The target is a translation elongation factor EFTu/EF1A C-terminal domain-containing protein from an unclassified Pseudomonas.

Target sequence, possibly a single domain of that protein: MTTVEAEVTFLAPEQGGRQLGPLLDNQRYRPHLRVPPDPSMLGVEFVAGPEGQSPFGVPVLATIRFVYEPDVSYAALRSGCRFEILEGARMVGYGTVVQRGET

Starting nanobody, numbered sequentially along the chain: EVQLVESGGGQVETGGSLRLSCQASGSLASLQLTAWFRQRPGKEREFVATISNDGATKTYGSSVKGRFTISRDNAKSTVYLQMNSLKPEDTAVYYCYASLGFERSWGQGTQVTVSS

This is the structural model for those sequences.
């Protein structure tokens, strides 16, 4: 399965984000990404990141796996691509793709 | 654009140590995140280590965890990678990475060669 390295920043609760920063290193955090203006919601899994709950407002580096290949296209998530992190309709963060191992 | 210059690469024996430096143009404190990546022969560039702008959050690739340490010195605008217990598998070109806002910068790379 394809992974990317990305810089991600989570919104604080007062900005509409999560009450506690997500754990990114336990393979249990499975939000969607969206690449505006495309409305498609792209299911992903975070597979690596900082230990413990992620900080708010500070970028961290994370490894993100594309869950629904090949049935869902993740082609837009190339190096330099900016994206939103969603839980349902709620934007909880944003990021930028640093590197993608395969095209 | 932030310019990044790596140094400290070279040849070292298995089990040895090496310290890489990455000098950033301007103030390191204004950079949001800095990291090291490497490209081994015939492989794609892979993540090695990262440090947050305040130095509080560090993350390592599984193959280097426990052997490599990332650090930063804001006064010198420099990010370091201390590499201990080096193995032939660590032979690669090592690249410094930094971001500021949505801009991303890569260094030109420094060669590390670990001989048996």
């Amino acid at each position: 399965m394809t992974t990317v390295e990305a810089e991600v920043t989570f919104l604080a609760p007062e900005q509409g984000g999560r009450q506690l920063g997500p754990l990114l290193d336990n393979q249990r955090y499975r939000p969607h990404l969206r690449v505006p203006p495309d409305p498609s919601m792209l299911g992903v899994e975070f597979v690596a990141g900082p230990e413990g709950q992620s900080p708010f407002g500070v970028p961290v580096l994370a490894t993100i796996r594309f869950v629904y290949e090949p049935d869902v296209s993740y082609a837009a998530l190339r190096s330099g691509c900016r994206f939103e992190i969603l839980e349902g309709a709620r934007m909880v963060g944003y990021g930028t793709v640093v590197q993608r191992g395969e095209t | 654009e932030v310019q990044l210059v790596e140094s400290g690469g070279g040849q070292v024996e298995t089990g040895g140590s090496l310290r890489l430096s990455c000098q950033a143009s301007g103030s390191l404190a204004s950079l949001q995140l800095t990291a090291w990546f490497r490209q081994r022969p015939g492989k794609e560039r892979e993540f090695v280590a990262t440090i947050s702008n305040d130095g509080a959050t560090k993350t390592y690739g599984s193959s280097v965890k426990g052997r490599f340490t990332i650090s930063r010195d804001n006064a010198k605008s420099t990010v370091y990678l201390q590499m201990n217990s080096l193995k032939p598998e660590d032979t690669a070109v090592y690249y410094c990475y930094a971001s500021l806002g949505f801009e991303r910068s890569w260094g030109q790379g420094t060669q590390v060669t670990v001989s048996s």

All structures and binding outcomes described here come from computation, not measurement.

What does Arg104Glu, in the nanobody's CDR3, do to the starting design?

It is predicted to be very harmful. Arg104 only grazes the target's Ser79, Gly80, Thr96 and Val97, yet with glutamate there the mutant has no reliable modelled position on the target. A negative charge may be poorly suited to this patch, which offers no positive partner. The starting design remains the baseline.

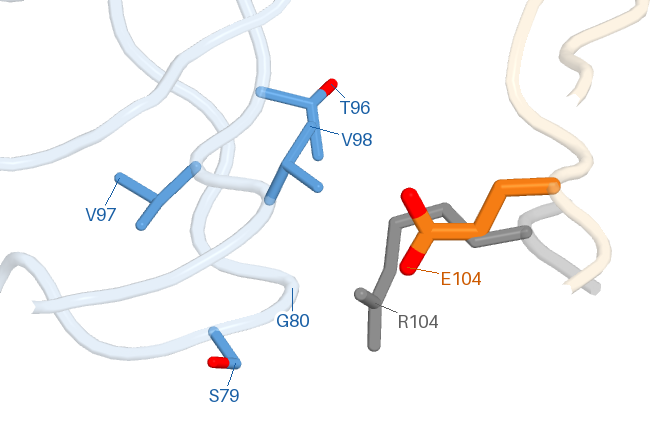
Arg104Glu beside target residues Ser79, Gly80, Thr96, Val97 and Val98, with the old side chain in gray, the new one in orange and the target's residues in blue. The close-ups each come from a single predicted structure, whose polar contacts are dashed; the text counts only contacts that most of the models share.

How does Gln32Tyr, in CDR1, compare with the baseline?

Predicted binding is far weaker. Gln32 sits at the edge of contact with the target's Pro59, and the tyrosine mutant cannot be placed with confidence. An aromatic ring often lies well against proline, but here it may simply be too bulky. Gln32 stays.

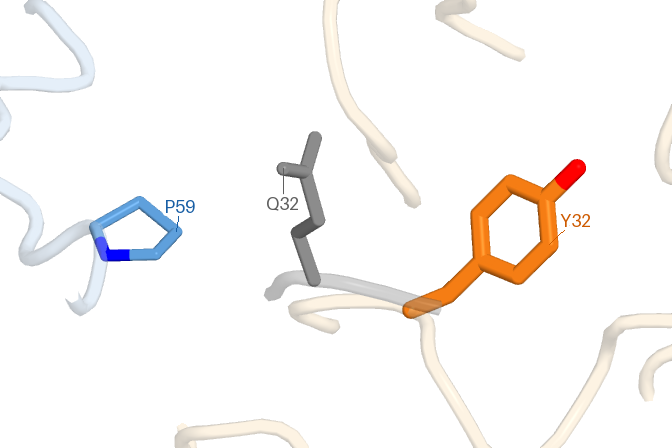
Gln32Tyr near the target's Pro59, with the mutant laid onto the earlier design's pose.

What happens with Arg104Met in CDR3?

Predicted affinity increases. Where arginine only skims the surface, methionine rests against the target's Ser79 and Val98, although the nanobody's Phe37 gives up its own contact with Val98. A flexible, uncharged side chain probably suits this exposed valine better than either arginine or glutamate. This mutant becomes the baseline.

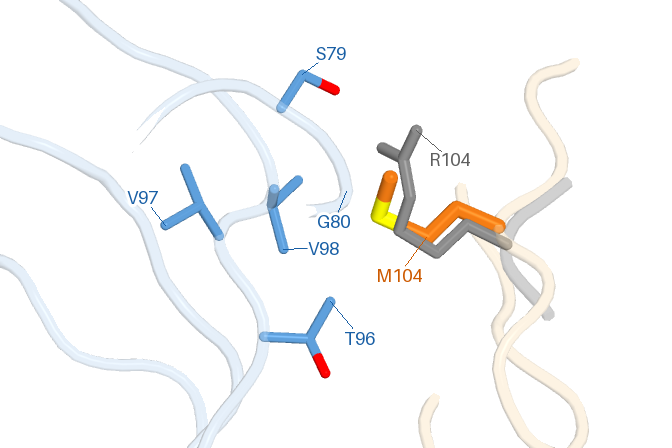
Arg104Met with target residues Ser79, Gly80, Thr96, Val97 and Val98.

What is the effect of Lys58Thr in CDR2?

It is predicted to be harmless, with no clear benefit either. Neither lysine nor threonine keeps a lasting contact with the target, so losing the charge plausibly matters little. Elsewhere, the nanobody's Gln32 settles against the target's Pro59. The mutation is not carried forward.

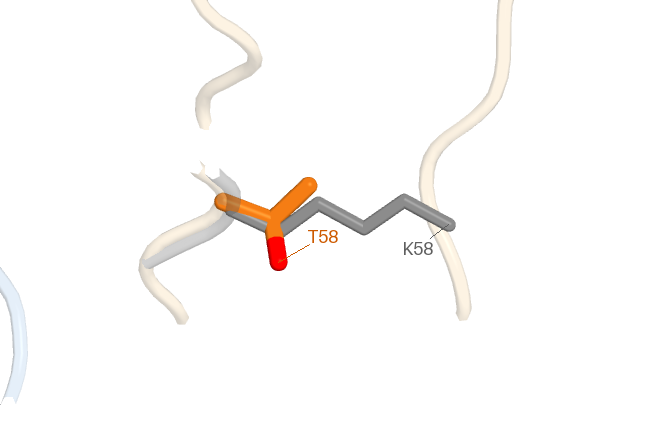
Lys58Thr, with no target residue close enough to be drawn.

How does the design respond to Leu33Asn in CDR1?

The mutation is predicted to diminish binding. Leu33 lies against the target's Glu7, Pro59 and Val60. Asparagine stays against Glu7 and forms hydrogen bonds to it and to the Pro59 backbone, while the nanobody's Gln32, Phe47 and Phe102 pick up the target's Pro59, Glu5 and Tyr94, respectively.

However, the nanobody's Phe47 loses the target's Leu61, and the target's Gln99 loses both its contact with Phe37 and a backbone hydrogen bond with Arg45 of the framework. New polar bonds apparently do not repay the loss of hydrophobic packing, so Leu33 is retained.

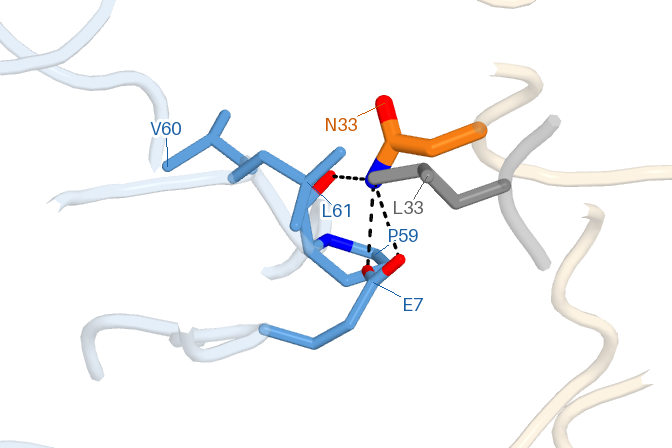
Leu33Asn with target residues Glu7, Pro59, Val60 and Leu61.

What follows from Tyr97Arg in CDR3?

It is predicted to destabilize the complex severely. Tyr97 hydrogen-bonds to the target's Glu7 and lays its ring against both Glu7 and Val98. Arginine could in principle form a salt bridge with the glutamate, but no dependable binding arrangement emerges. The flat, largely nonpolar ring seems to matter more than an opposite charge. The baseline stands.

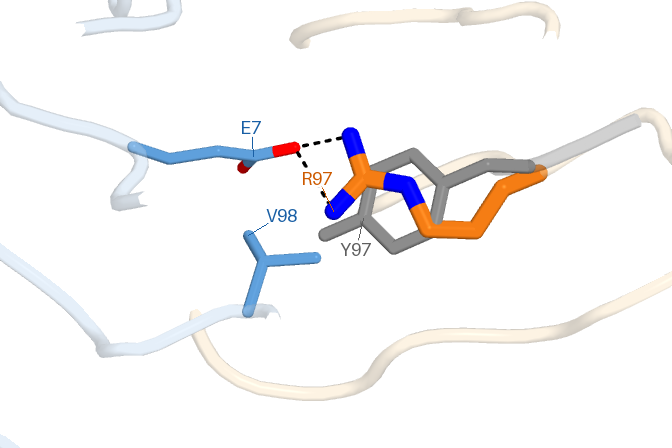
Tyr97Arg with the target's Glu7 and Val98.

What does Leu33Ser + Asp54Glu + Thr57Val, spanning CDR1 and CDR2, do?

Predicted affinity decreases sharply. In the baseline, Leu33 meets the target's Glu7, Pro59 and Val60, Asp54 brushes its Val58, and Thr57 leans on its Pro50. The mutant's placement is too uncertain for new contacts to be read. A small polar serine at 33 is a plausible cause, given the asparagine result, but the three mutations cannot be separated. None is kept.

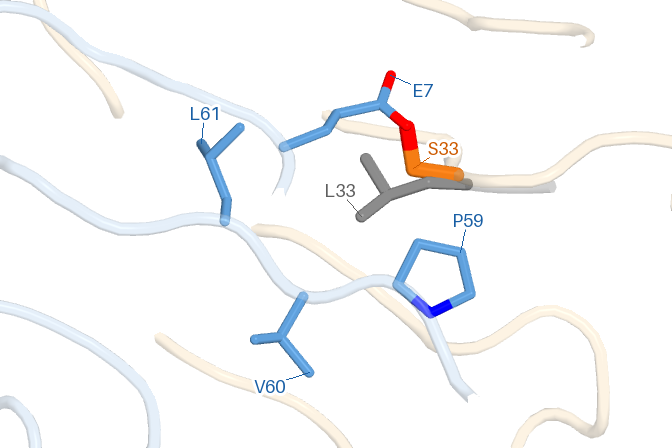
Leu33Ser with target residues Glu7, Pro59, Val60 and Leu61, the mutant laid onto the earlier design's pose.

How does Tyr97Lys in CDR3 fare?

Predicted binding is much weaker. Tyrosine's hydrogen bond to the target's Glu7 and its ring contacts with Glu7 and Val98 are given up, and the lysine mutant finds no convincing way to sit on the target. Both basic residues behave alike, suggesting that a flexible charged chain cannot stand in for this ring. Tyr97 remains.

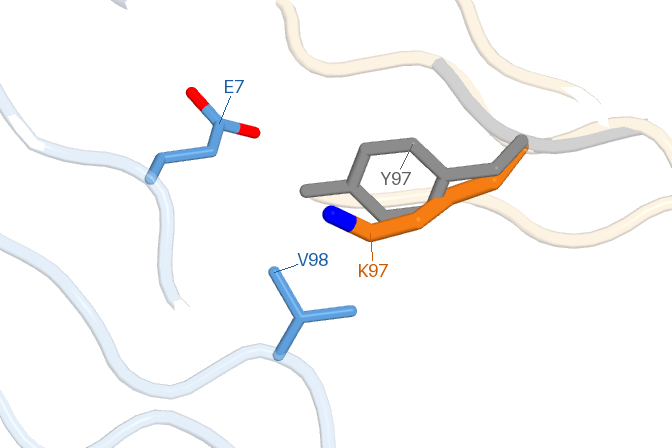
Tyr97Lys with the target's Glu7 and Val98, the mutant laid onto the earlier design's pose.

What comes of Ser52Ala in CDR2?

It is predicted to be helpful. Serine and alanine both make only glancing contact with the target's Val58 and Pro59, so the direct contacts do not explain the gain. Other nanobody residues shift: Gln32 gains the target's Pro59, Phe47 gains its Glu5, and Leu33 trades its Val60 for Leu61. Removing the hydroxyl may let the binder seat a little differently. Ala52 joins Met104 in the baseline.

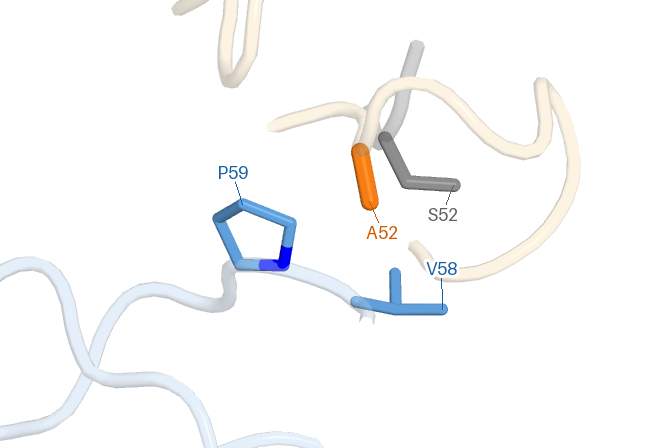
Ser52Ala beside the target's Val58 and Pro59.

What difference does Glu103Asp make in CDR3?

Predicted affinity is essentially unchanged. The mutation shortens the side chain but preserves its charge, and neither version steadily engages the target. A hydrogen bond from the nanobody's Glu44 to the backbone of the target's Glu102 disappears, at no evident cost. The baseline keeps Glu103.

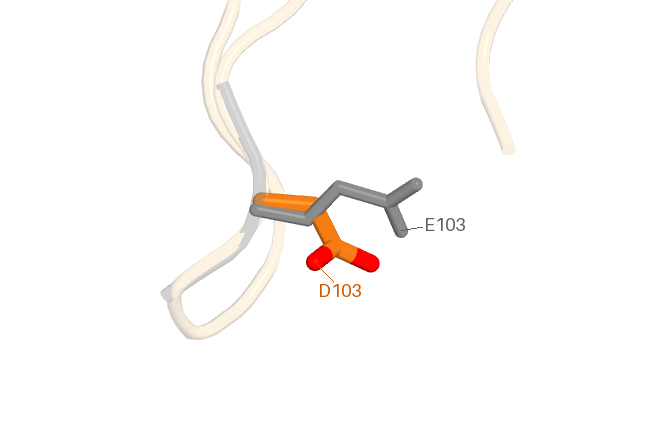
Glu103Asp, with no target residue near enough to be shown.

What is the result of Gln32Asp + Ala52Ser + Thr57Ile, across CDR1 and CDR2?

The combination is predicted to boost binding. Asp32 stays against the target's Pro59 but lacks the hydrogen bond that Gln32 makes to the target's Glu7 in this baseline. The restored Ser52, like alanine, just skirts the target's Val58 and Pro59. Ile57 keeps threonine's contact with the target's Pro50 and also reaches Pro55. Meanwhile, the nanobody's Leu33 and Tyr97 gain packing against the target's Val60 and Glu7, respectively.

A larger hydrophobic side chain against proline rings is an appealing explanation, but this mutant alone cannot assign the credit. All three mutations enter the baseline.

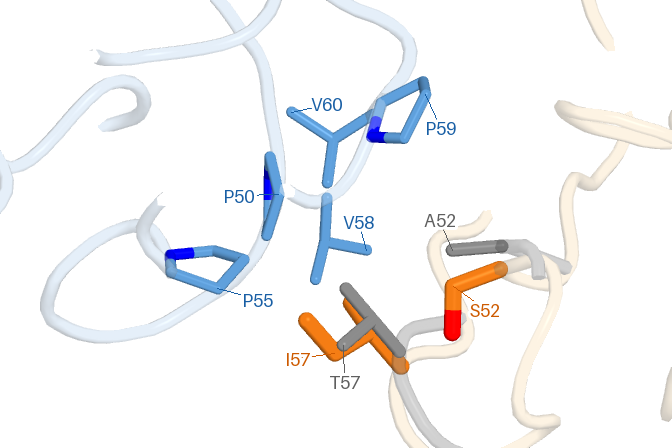
Thr57Ile and Ala52Ser with target residues Pro50, Pro55, Val58, Pro59 and Val60.

What does Met104Arg in CDR3 do in this setting?

It is predicted to destabilize the complex. Methionine lies on the side of the target's Val98, whereas arginine contacts Ser79 and Gly80 and hydrogen-bonds to the Val98 backbone. The new contacts look respectable, but covering the valine's nonpolar surface appears to be worth more, in agreement with the earlier comparison of these residues. Met104 is kept.

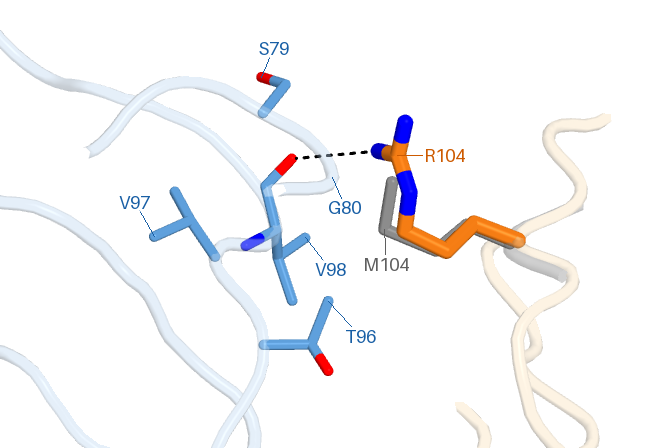
Met104Arg with target residues Ser79, Gly80, Thr96, Val97 and Val98.

How does Asn53Asp in CDR2 affect the design?

Predicted binding is weaker. Asn53 lightly touches the target's Val58 and Pro59, while aspartate holds no persistent contact. So faint a contact hardly explains the result. The two side chains are similar in shape, so the cost may lie in placing a negative charge near nonpolar target residues and next to the nanobody's own Asp54. The baseline is unchanged.

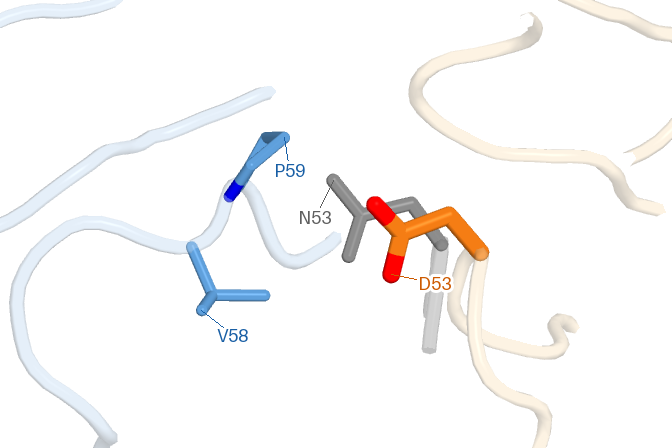
Asn53Asp near the target's Val58 and Pro59.

What happens with Leu33Ile + Asn53Gln + Tyr97Phe, which involves all three CDRs?

Predicted binding stays about the same. Leu33 contacts the target's Glu7, Val60 and Leu61, whereas isoleucine contacts Pro59 and Leu61. Gln53 loses asparagine's light touch on the target's Val58 and Pro59. Phe97 still covers the target's Val98, but gives up both the hydrogen bond and the packing with Glu7.

Keeping position 33 hydrophobic and position 97 aromatic may be enough, even without the tyrosine hydroxyl, though gains and losses could be cancelling. The mutations are not adopted.

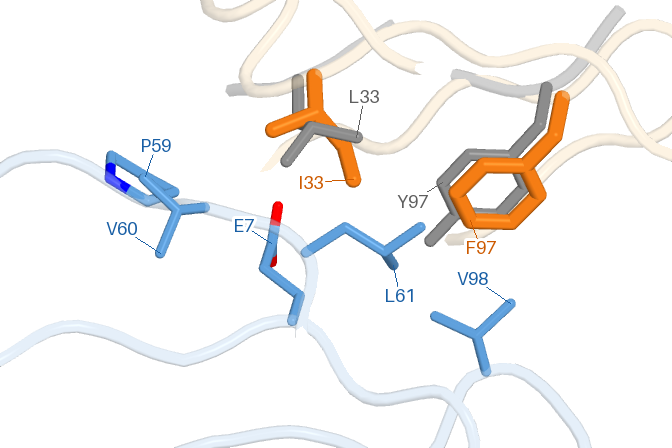
Leu33Ile and Tyr97Phe with target residues Glu7, Pro59, Val60, Leu61 and Val98.

What is the effect of Thr34Met in CDR1?

It is predicted to be harmful. Neither threonine nor methionine has a sustained contact with the target, so the interface offers no direct explanation. The longer side chain might disturb the nanobody's own packing beside Leu33. Thr34 stays in the baseline.

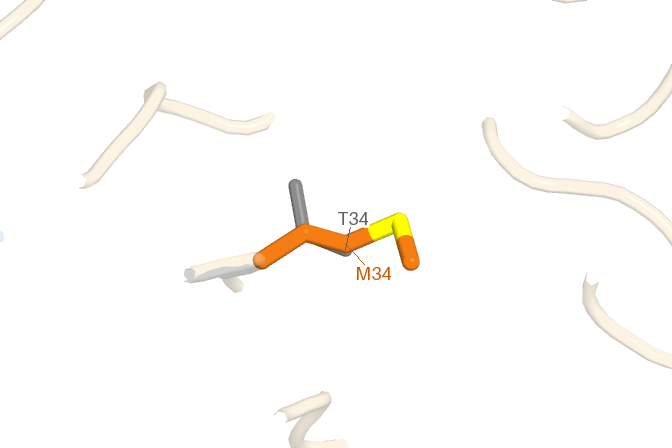
Thr34Met, with no target residue close enough to appear.

And what of Thr34Ala at the same position?

Predicted affinity increases. Alanine does not engage the target any more than threonine does, so again the contacts leave the result unexplained. The order of alanine, then threonine, then methionine suggests that a small side chain is preferred, perhaps because it lets CDR1 present Leu33 more favorably. Ala34 is carried into the baseline.

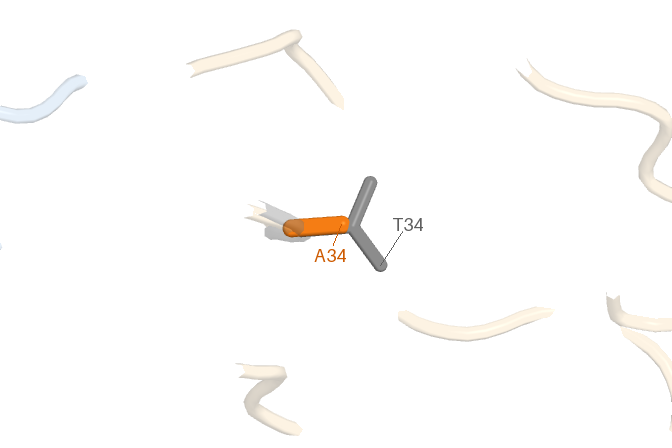
Thr34Ala, with no target residue within drawing range.

How does Ile57Thr in CDR2 compare with the baseline?

It is predicted to diminish binding greatly. Isoleucine spans the target's Pro50 and Pro55, while threonine reaches only Pro50. The nanobody's Phe37 also loses contact with the target's Val98. This reversal isolates position 57 and supports the inference that hydrophobic bulk against these loop prolines contributed to the earlier gain from Gln32Asp + Ala52Ser + Thr57Ile. Ile57 is retained.

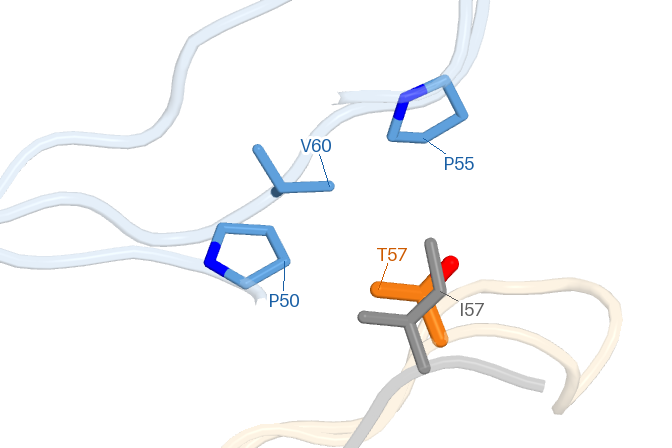
Ile57Thr with target residues Pro50, Pro55 and Val60.

The best design overall is the baseline carrying Gln32Asp + Thr34Ala + Thr57Ile + Arg104Met relative to the start, with position 52 back at serine. Its predicted binding is far stronger than the starting nanobody's, and its interface is modelled with confidence.

Final sequence: EVQLVESGGGQVETGGSLRLSCQASGSLASLDLAAWFRQRPGKEREFVATISNDGAIKTYGSSVKGRFTISRDNAKSTVYLQMNSLKPEDTAVYYCYASLGFEMSWGQGTQVTVSS

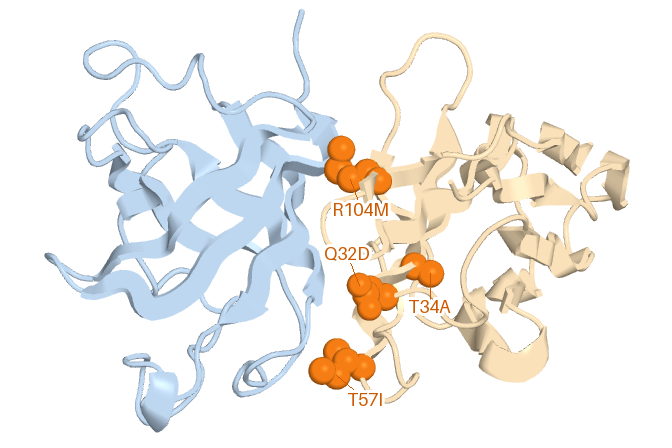
The whole final complex, with the target in pale blue, the binder in pale orange and the side chains that differ from the start as orange spheres.

For this target, the predictions favor a binder that covers its exposed nonpolar residues. The strand residue Val98 is met by the nanobody's Phe37, Tyr97, Met104 and Trp106, with an aromatic ring preferred at 97 and uncharged methionine at 104. The target's Leu61 is covered by the nanobody's Leu33, Phe47 and Thr50. Leu33 also reaches the target's Glu7, Pro59 and Val60, and is best kept hydrophobic. The target's loop residues Pro50 and Pro55 favor a branched hydrophobic partner, Ile57.

Polar contacts complete the modelled interface. The nanobody's Tyr97 and Ser99 hydrogen-bond to the target's Glu7, Arg45 hydrogen-bonds to its Gln99, and Lys65 forms a salt bridge with its Glu51. The nanobody's Phe102 also rests against the target's Arg82 and Tyr94. Of these binder positions only 97 is varied, so the importance of the others is untested.

The predictions also favor a small residue at binder position 34. They argue against a bulky ring at 32, a polar residue at 33, aspartate at 53, threonine at 57, a basic residue at 97 and either charge at 104. At positions 33 and 104 in particular, they favor keeping hydrophobic contact over trading it for new hydrogen bonds.